# Substitutions in a minibinder against a Eubacteriales HPt domain

A histidine, the residue that HPt domains characteristically use to relay a phosphoryl group, lay within the largely helical site examined here. The target was an HPt domain-containing protein from Eubacteriales, and the binder was a 75-residue minibinder. All structures and changes in binding were predicted by a computational model, and none was observed experimentally.

Target sequence: MTLQECYVKIGGDYNDILHRFMNENMVRKFVLKFPQDNNMALFEESWTKKNYETAFRAMHTLKGVAINLGFTTLYNASSALTEKLRSQEYDNLDGMIADVKKQYDIVIEAIAALD

Starting binder: DDDDEEAELDEPNTPKALKKFKEMTEFIDKAHKDGLLSDSEYGWVTDFADSIEASGLTLKSVRKLRNVTYAFIYN

Predicted starting complex, target first:
Amino acid sequence: MTLQECYVKIGGDYNDILHRFMNENMVRKFVLKFPQDNNMALFEESWTKKNYETAFRAMHTLKGVAINLGFTTLYNASSALTEKLRSQEYDNLDGMIADVKKQYDIVIEAIAALD
Amino acid sequence: DDDDEEAELDEPNTPKALKKFKEMTEFIDKAHKDGLLSDSEYGWVTDFADSIEASGLTLKSVRKLRNVTYAFIYN
Repeated sequence: MTLQECYVKIGGDYNDILHRFMNENMVRKFVLKFPQDNNMALFEESWTKKNYETAFRAMHTLKGVAINLGFTTLYNASSALTEKLRSQEYDNLDGMIADVKKQYDIVIEAIAALD
Repeated sequence: DDDDEEAELDEPNTPKALKKFKEMTEFIDKAHKDGLLSDSEYGWVTDFADSIEASGLTLKSVRKLRNVTYAFIYN
């Protein structure tokens, strides 16, 4: 699967990110770095332990990585959850958390299929 | 400030590009120290800085480093 096809599967903006980065090789390098990022796992662990400050910081970073890599669908989901956490609204978030996890898993699966 | 600025955007390792890079890395370090960048965000930004440094610094690549950094801080 090409990098452009990977971005289609993710629901991302390949042309925008190619313009923001130096070249396709750099985009590929940082896309391949994404699975090594631990913020989704840190969010899940801290959320389970009700460590809401750490959960917020992890989701805020995941949102920032998503926008910098052009992962638009993951960005939208993580941004919505980040705003709830920023406002210290912790009730009834299971749907938003499931949405972020779904989009995160789509990204991971697409990256694993890169040539 | 004029017509030569566009030619300088792509010229690698000019004194101006090197100066701007140093200023940007100092800002990144201060932002991290001040809590504007988490340890994870700092790792992403410094990996990007290392990549552009290895590729030959241009004014354009330093501007992209700024934009990546600002996306984390002002997001």

The binder faced the target mainly with its third and fourth helices. Each candidate was made from the best design so far, called the baseline, and compared with it.

1. Y74E replaced a helix 4 tyrosine that had no lasting contact with the target. The candidate scored below the baseline. The glutamate found no partner either, so the contacts did not explain the result.

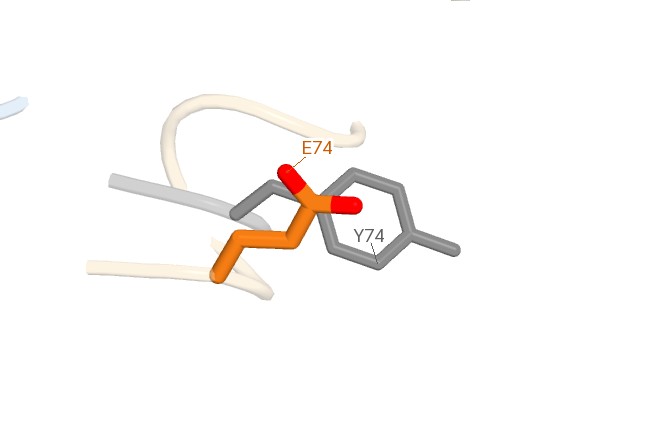
Y74E, with the old side chain gray and the new one orange; target residues, blue in the close-ups, were too distant to draw here. Only one of the repeated predictions is pictured each time, with dashes for its possible hydrogen bonds; the text counts only contacts that most of the models share.

2. N75Y changed the binder's last residue, which lay against target Lys63 and hydrogen-bonded through its backbone to target His60. The prediction was about level, and the baseline stayed. The tyrosine's backbone bonded to target His60, Lys63 and Arg86, suggesting that the main chain mattered more here than the side chain.

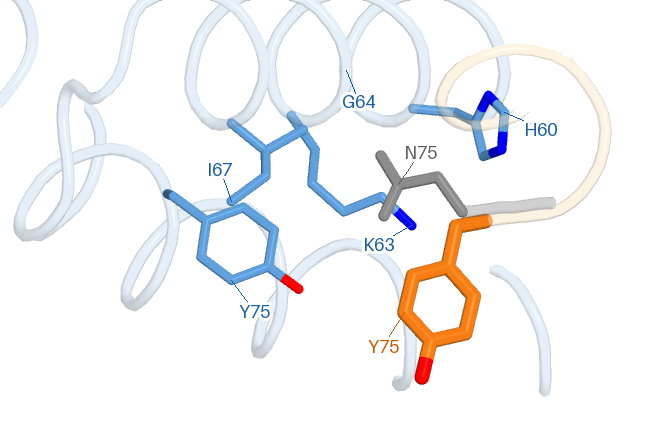
N75Y beside target His60, Lys63, Gly64, Ile67 and the target's own Tyr75.

3. V68M lengthened a helix 4 valine that touched target Asn68 and made a backbone hydrogen bond to it. This candidate was expected to be a stronger binder and became the baseline. Methionine kept both interactions and also reached target Phe21. Its long, flexible side chain probably covered aromatic surface beyond the reach of valine.

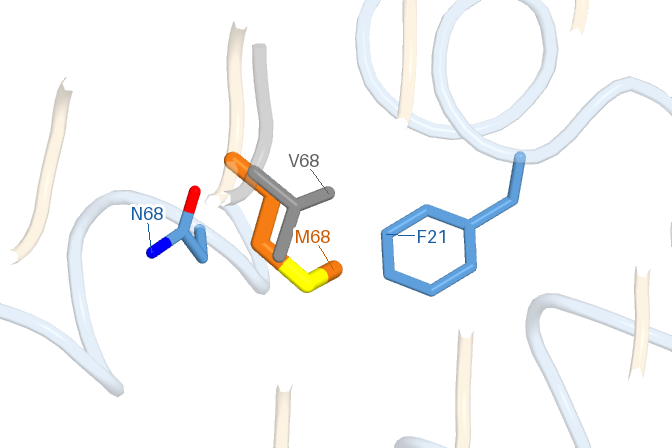
V68M with target Phe21 and Asn68.

4. S40Q+F48V altered two helix 3 residues: Ser40 hydrogen-bonded to target Asp37 and Asn39, and Phe48 nestled among target Phe21, Met22, Met26 and Phe30. The calculation strongly disfavored the pair. Glutamine retained only the bond to Asn39, and valine only the contact with Phe30. Uncovering this hydrophobic patch was a likely cost, although neither substitution was tested alone.

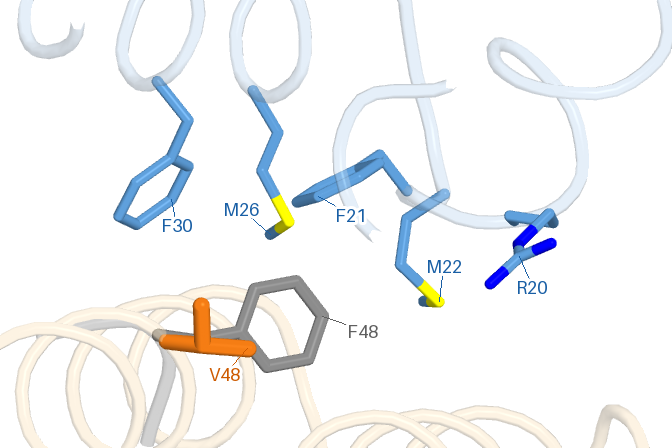
F48V facing target Arg20, Phe21, Met22, Met26 and Phe30.

5. S40H+K64D changed the same serine along with helix 4 Lys64, which rested on target Arg20 and Met22. By the model, the candidate was less likely to bind. Histidine bonded to target Asn38 in place of Asp37 and Asn39, while aspartate touched Arg20 but not Met22. Either the displaced hydrogen bonds or the loss of lysine's long aliphatic stem could have been responsible.

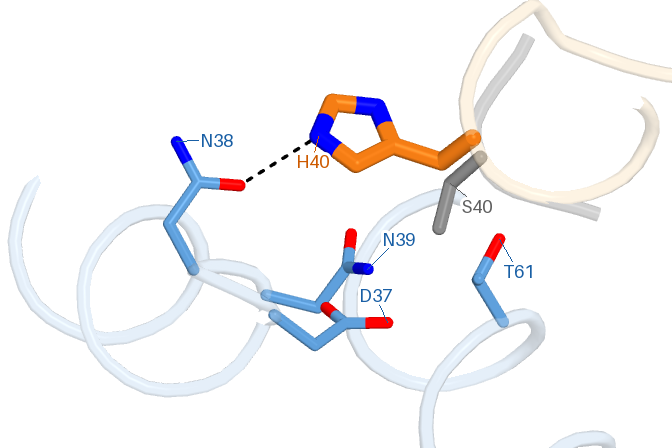
S40H near target Asp37, Asn38, Asn39 and Thr61.

6. S38K+D47I replaced a loop serine hydrogen-bonded to target Thr61 and a helix 3 aspartate that touched target Phe30 and formed a salt bridge with target Lys33. It came out behind in the prediction. The new lysine only grazed target Arg57, His60 and Thr61, and binder Glu41 also lost its bond to Thr61. Isoleucine met Phe30 and Lys33 without pairing charges. The combined loss of polar interactions was a plausible cause.

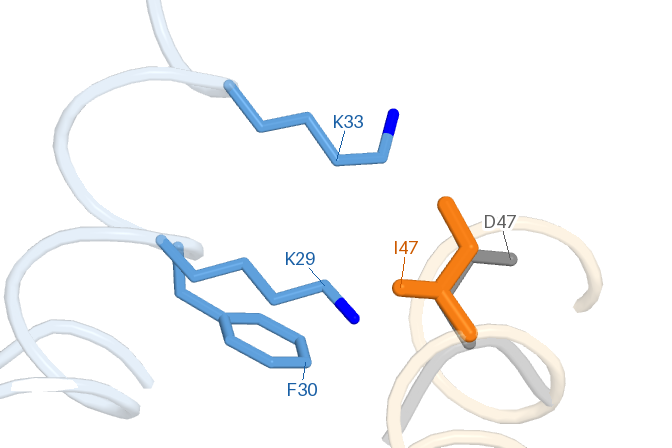
D47I with target Lys29, Phe30 and Lys33.

7. In S51R+F72Y, the original serine hydrogen-bonded to target Lys29 and touched target Met26 and Phe30, while the phenylalanine lay over target Gly64 and Val65. The candidate scored far below the baseline. Arginine brought a positive charge close to Lys29, and tyrosine kept the ring's contacts while adding a hydroxyl. Charge repulsion, an awkwardly placed hydroxyl, or both may have caused the drop.

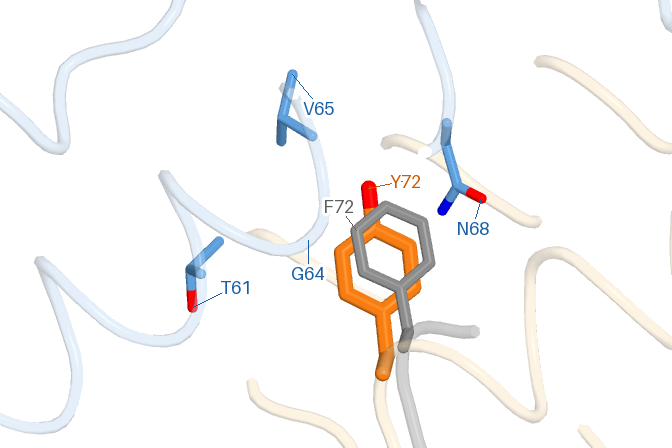
F72Y over target Thr61, Gly64, Val65 and Asn68.

8. D47M+S55L exchanged the aspartate that contacted target Phe30 and Lys33, together with a helix 3 serine that had no regular partner. The calculation favored this candidate, and both substitutions were carried forward. Methionine gave up the salt bridge but lay along target Lys29, Phe30 and Lys33. Binder Leu55 and Ile52 both reached target Met22. Broader nonpolar contact probably helped, though the share of each substitution was unresolved.

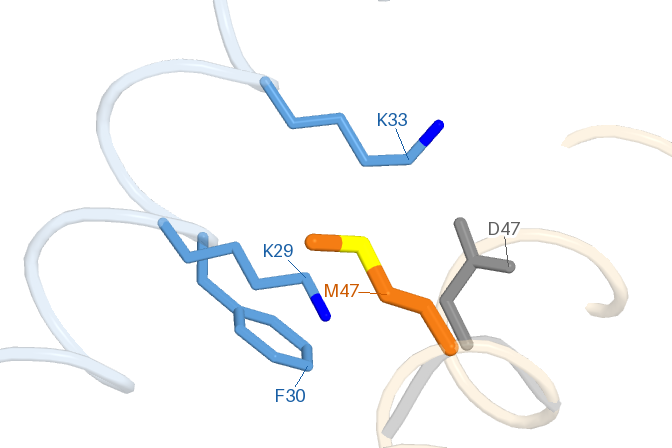
D47M alongside target Lys29, Phe30 and Lys33.

9. W44S+N75E removed a helix 3 tryptophan that sat among target Phe30, Lys33, Phe34, Val65 and Leu69 and hydrogen-bonded to target Asp37. It also changed the terminal asparagine, whose backbone bonded to target His60 and Arg86. A much weaker binder was expected. The model could not place it reliably, so no new contacts could be read. Emptying the tryptophan's pocket seemed the likelier cause, since position 75 had already tolerated a substitution.

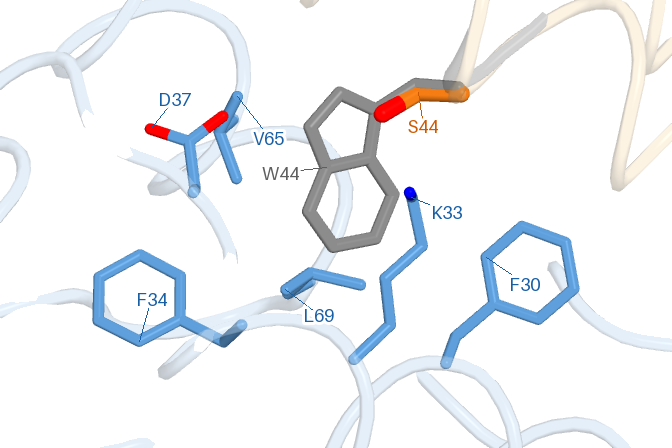
W44S, superimposed on the baseline's pose, among target Phe30, Lys33, Phe34, Asp37, Val65 and Leu69.

10. S51V+L55D replaced the serine that touched target Met26 and bonded to target Lys29, and the leucine resting on target Met22. The pair scored below the baseline. Valine still met Met26 but had no hydroxyl for Lys29, and aspartate made no sustained contact. Binder Ile52 also left Met22. The missing hydrogen bond and the reduced cover of that methionine may both have contributed.

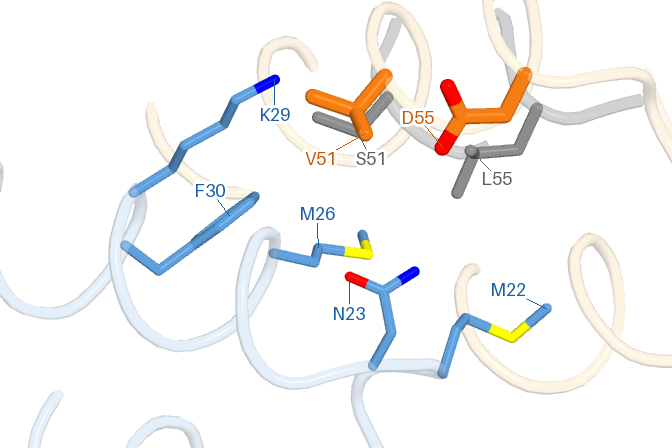
S51V+L55D with target Met22, Asn23, Met26, Lys29 and Phe30.

11. E41W+L55H changed a helix 3 glutamate that touched and hydrogen-bonded to target Thr61, plus the leucine on target Met22. The prediction put it behind the baseline. Tryptophan spread over target His60, Thr61 and Gly64 and bonded to the Thr61 backbone, whereas histidine merely brushed target Asn23. The added bulk at position 41 may have fitted poorly, or failed to make up for the loss of the leucine.

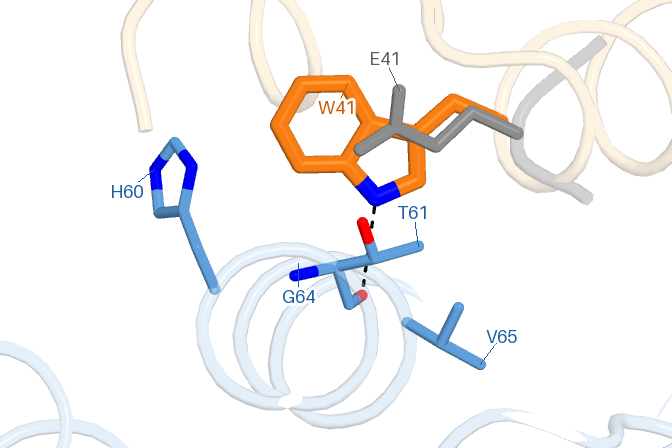
E41W against target His60, Thr61, Gly64 and Val65.

12. W44L+M47D replaced the tryptophan in the pocket around target Phe34 and the methionine lying along target Lys29, Phe30 and Lys33. The model judged this candidate less likely to bind. Aspartate recovered the salt bridge to Lys33, but leucine reached only Phe30. Hydrophobic character alone apparently could not replace the broad indole ring and its hydrogen bond to target Asp37, though the change at position 47 may also have counted.

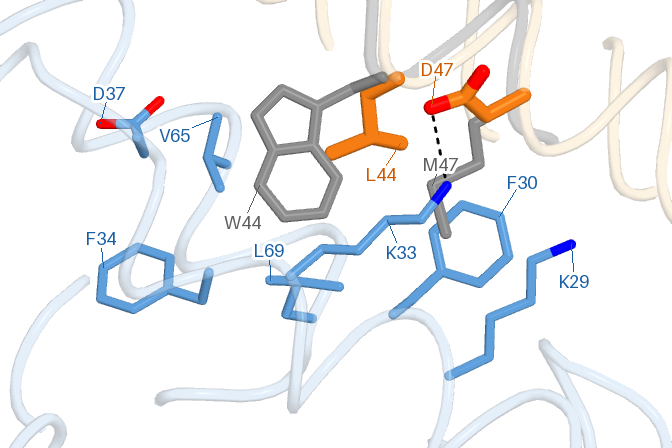
W44L+M47D among target Lys29, Phe30, Lys33, Phe34, Asp37, Val65 and Leu69.

13. E41A+M47D shortened the glutamate bonded to target Thr61 and again replaced the methionine beside target Lys29, Phe30 and Lys33. It came out ahead in the prediction and became the baseline. Alanine scarcely reached Thr61, which now hydrogen-bonded to binder Ser38, and aspartate regained its salt bridge. Binder Trp44 settled against target Asp37, and binder Phe48 reached target Met22 as binder Ile52, Leu55 and Ser61 withdrew from it. A small residue at position 41 may have let the helix seat better, but that substitution was not isolated.

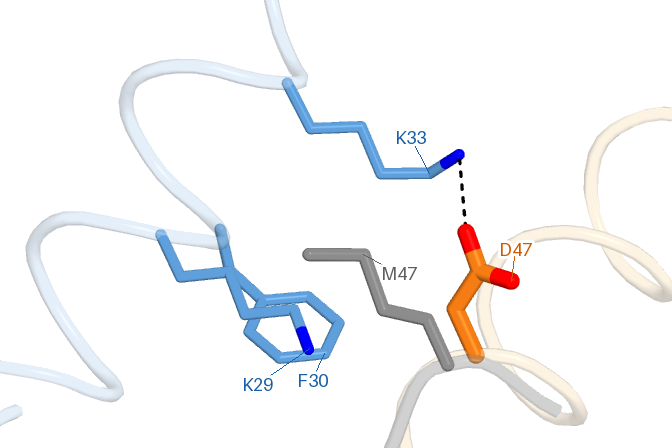
M47D beside target Lys29, Phe30 and Lys33.

14. K64H+N75L altered the lysine that lay on target Arg20 and Met22 and bonded to the backbone of target His19. It also replaced the asparagine whose backbone bonded to target His60, Lys63 and Arg86. The candidate scored about the same as the baseline and was not kept. Histidine retained only Arg20, while leucine preserved the backbone bonds to Lys63 and Arg86. Binder Ile52 and Ser61 picked up Met22, perhaps offsetting the losses.

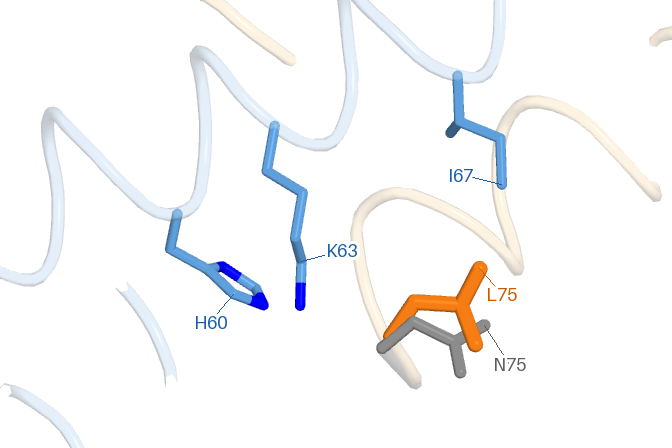
N75L near target His60, Lys63 and Ile67.

15. W44H+K64L exchanged the pocket tryptophan, with its bond to target Asp37, and the lysine contacting target His19, Arg20 and Met22. The calculation heavily disfavored it. Histidine still bonded to Asp37 but otherwise met only target Val65. Leucine kept Arg20 and Met22 without the His19 bond. Candidate 14 had lost that bond without penalty, so the underfilled pocket was the more probable cause.

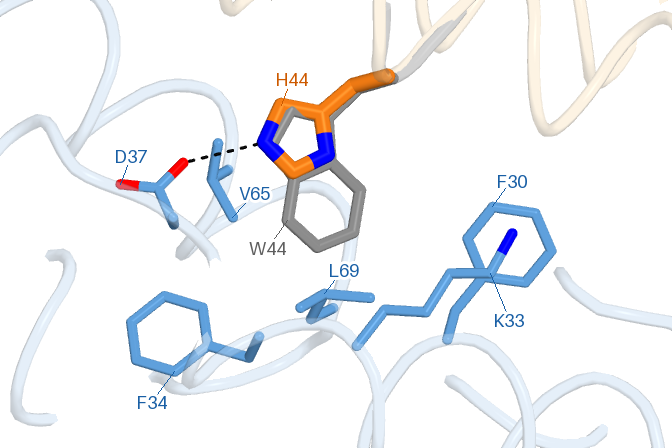
W44H with target Phe30, Lys33, Phe34, Asp37, Val65 and Leu69.

16. W44D+M68L changed the same tryptophan and the methionine that touched target Phe21 and Asn68. By the model, binding was far less likely. No dependable arrangement of the complex emerged. A short carboxylate would presumably suit neither a hydrophobic pocket nor the nearby target Asp37, while the leucine's effect could not be separated.

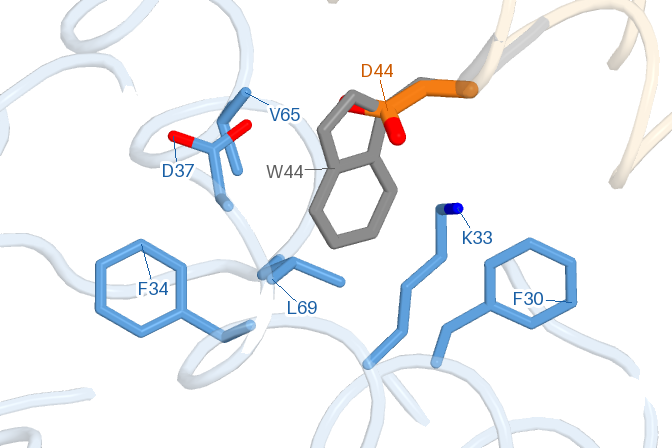
W44D, overlaid on the baseline's pose, with target Phe30, Lys33, Phe34, Asp37, Val65 and Leu69.

17. S61I enlarged a helix 4 serine that only skimmed target Met22. The calculation showed no clear preference, and the baseline stood. Isoleucine made fuller contact with Met22, but binder Phe48 lost its own, so one contact may simply have replaced another.

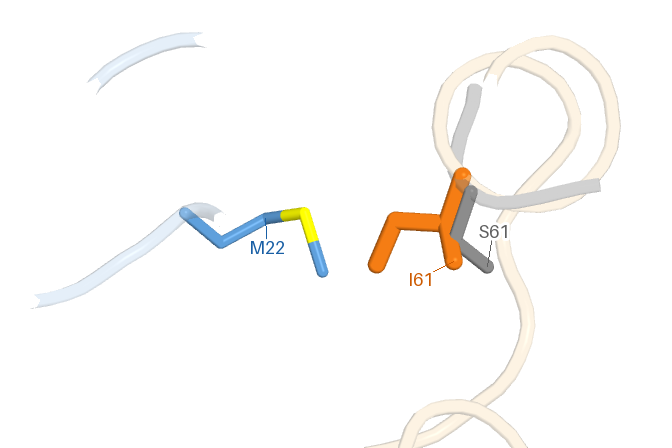
S61I next to target Met22.

18. A41L replaced the alanine at the fringe of target Thr61. This candidate was expected to be a far weaker binder. Leucine pressed against Thr61, while binder Ser38 lost its bond to that threonine, binder Trp44 its packing against target Asp37, and binder Met68 its backbone bond to target Asn68. The branched side chain probably disturbed the seating of the helices. Shape seemed to matter as well as size, since the candidate with tryptophan here had fallen less, albeit from a different baseline.

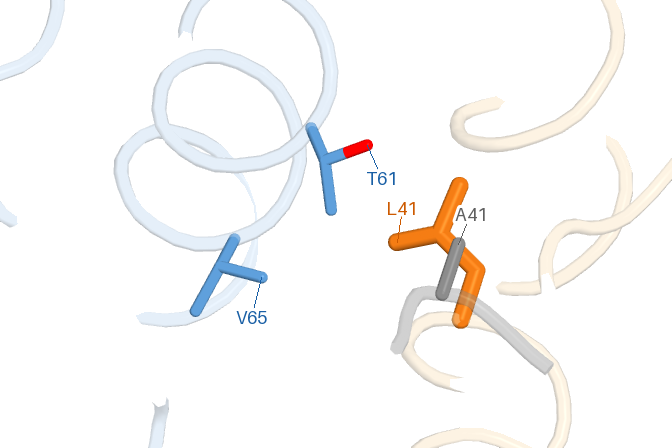
A41L with target Thr61 and Val65.

19. D2E+L55M changed a loop aspartate with no persistent target contact and the leucine that now rested on target Met26. Predicted binding was essentially unchanged, and neither substitution was kept. Glutamate likewise found no partner, while methionine touched target Met22 as well as Met26. Position 55 appeared to accept either nonpolar side chain.

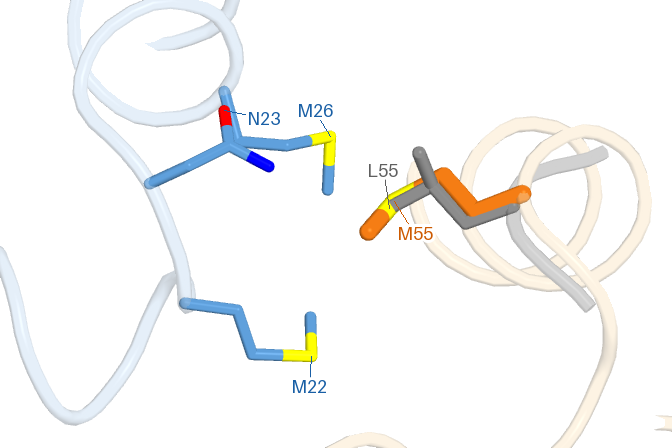
L55M near target Met22, Asn23 and Met26.

Candidate 13 was the best design overall and scored far above the start, with a confidently predicted interface. It carried E41A+S55L+V68M, position 47 having returned to its original aspartate.

Final binder: DDDDEEAELDEPNTPKALKKFKEMTEFIDKAHKDGLLSDSAYGWVTDFADSIEALGLTLKSVRKLRNMTYAFIYN

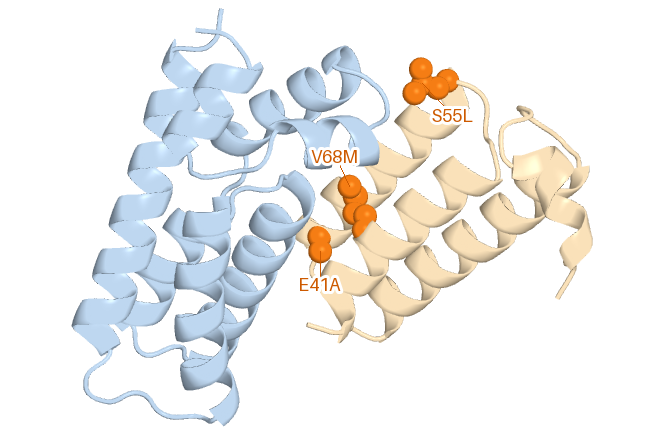
The final complex, with the target pale blue, the binder pale orange and the side chains that differ from the start as orange spheres.

Against this target, the predictions favored an aromatic core on helix 3. Binder Trp44 filled the pocket formed by target Phe30, Lys33, Phe34, Val65 and Leu69 and bonded to target Asp37, while binder Phe48 covered target Phe21, Met22, Met26 and Phe30. Around that core they favored methionine at binder position 68 to reach target Phe21, leucine or methionine at position 55 beside the target's methionines, and a small residue at position 41 opposite target Thr61.

The favored design also kept Phe72 over target Gly64 and Val65, along with a rim of short polar residues: binder Ser38, Ser40, Asp47 and Ser51, paired respectively with target Thr61, Asn39, Lys33 and Lys29. Support for these came only from paired substitutions. Binder positions 61, 64 and 75 tolerated some change without gain. The calculation disfavored candidates that shrank either core aromatic, put leucine at position 41, placed aspartate or histidine at position 55, or brought a positive charge beside target Lys29.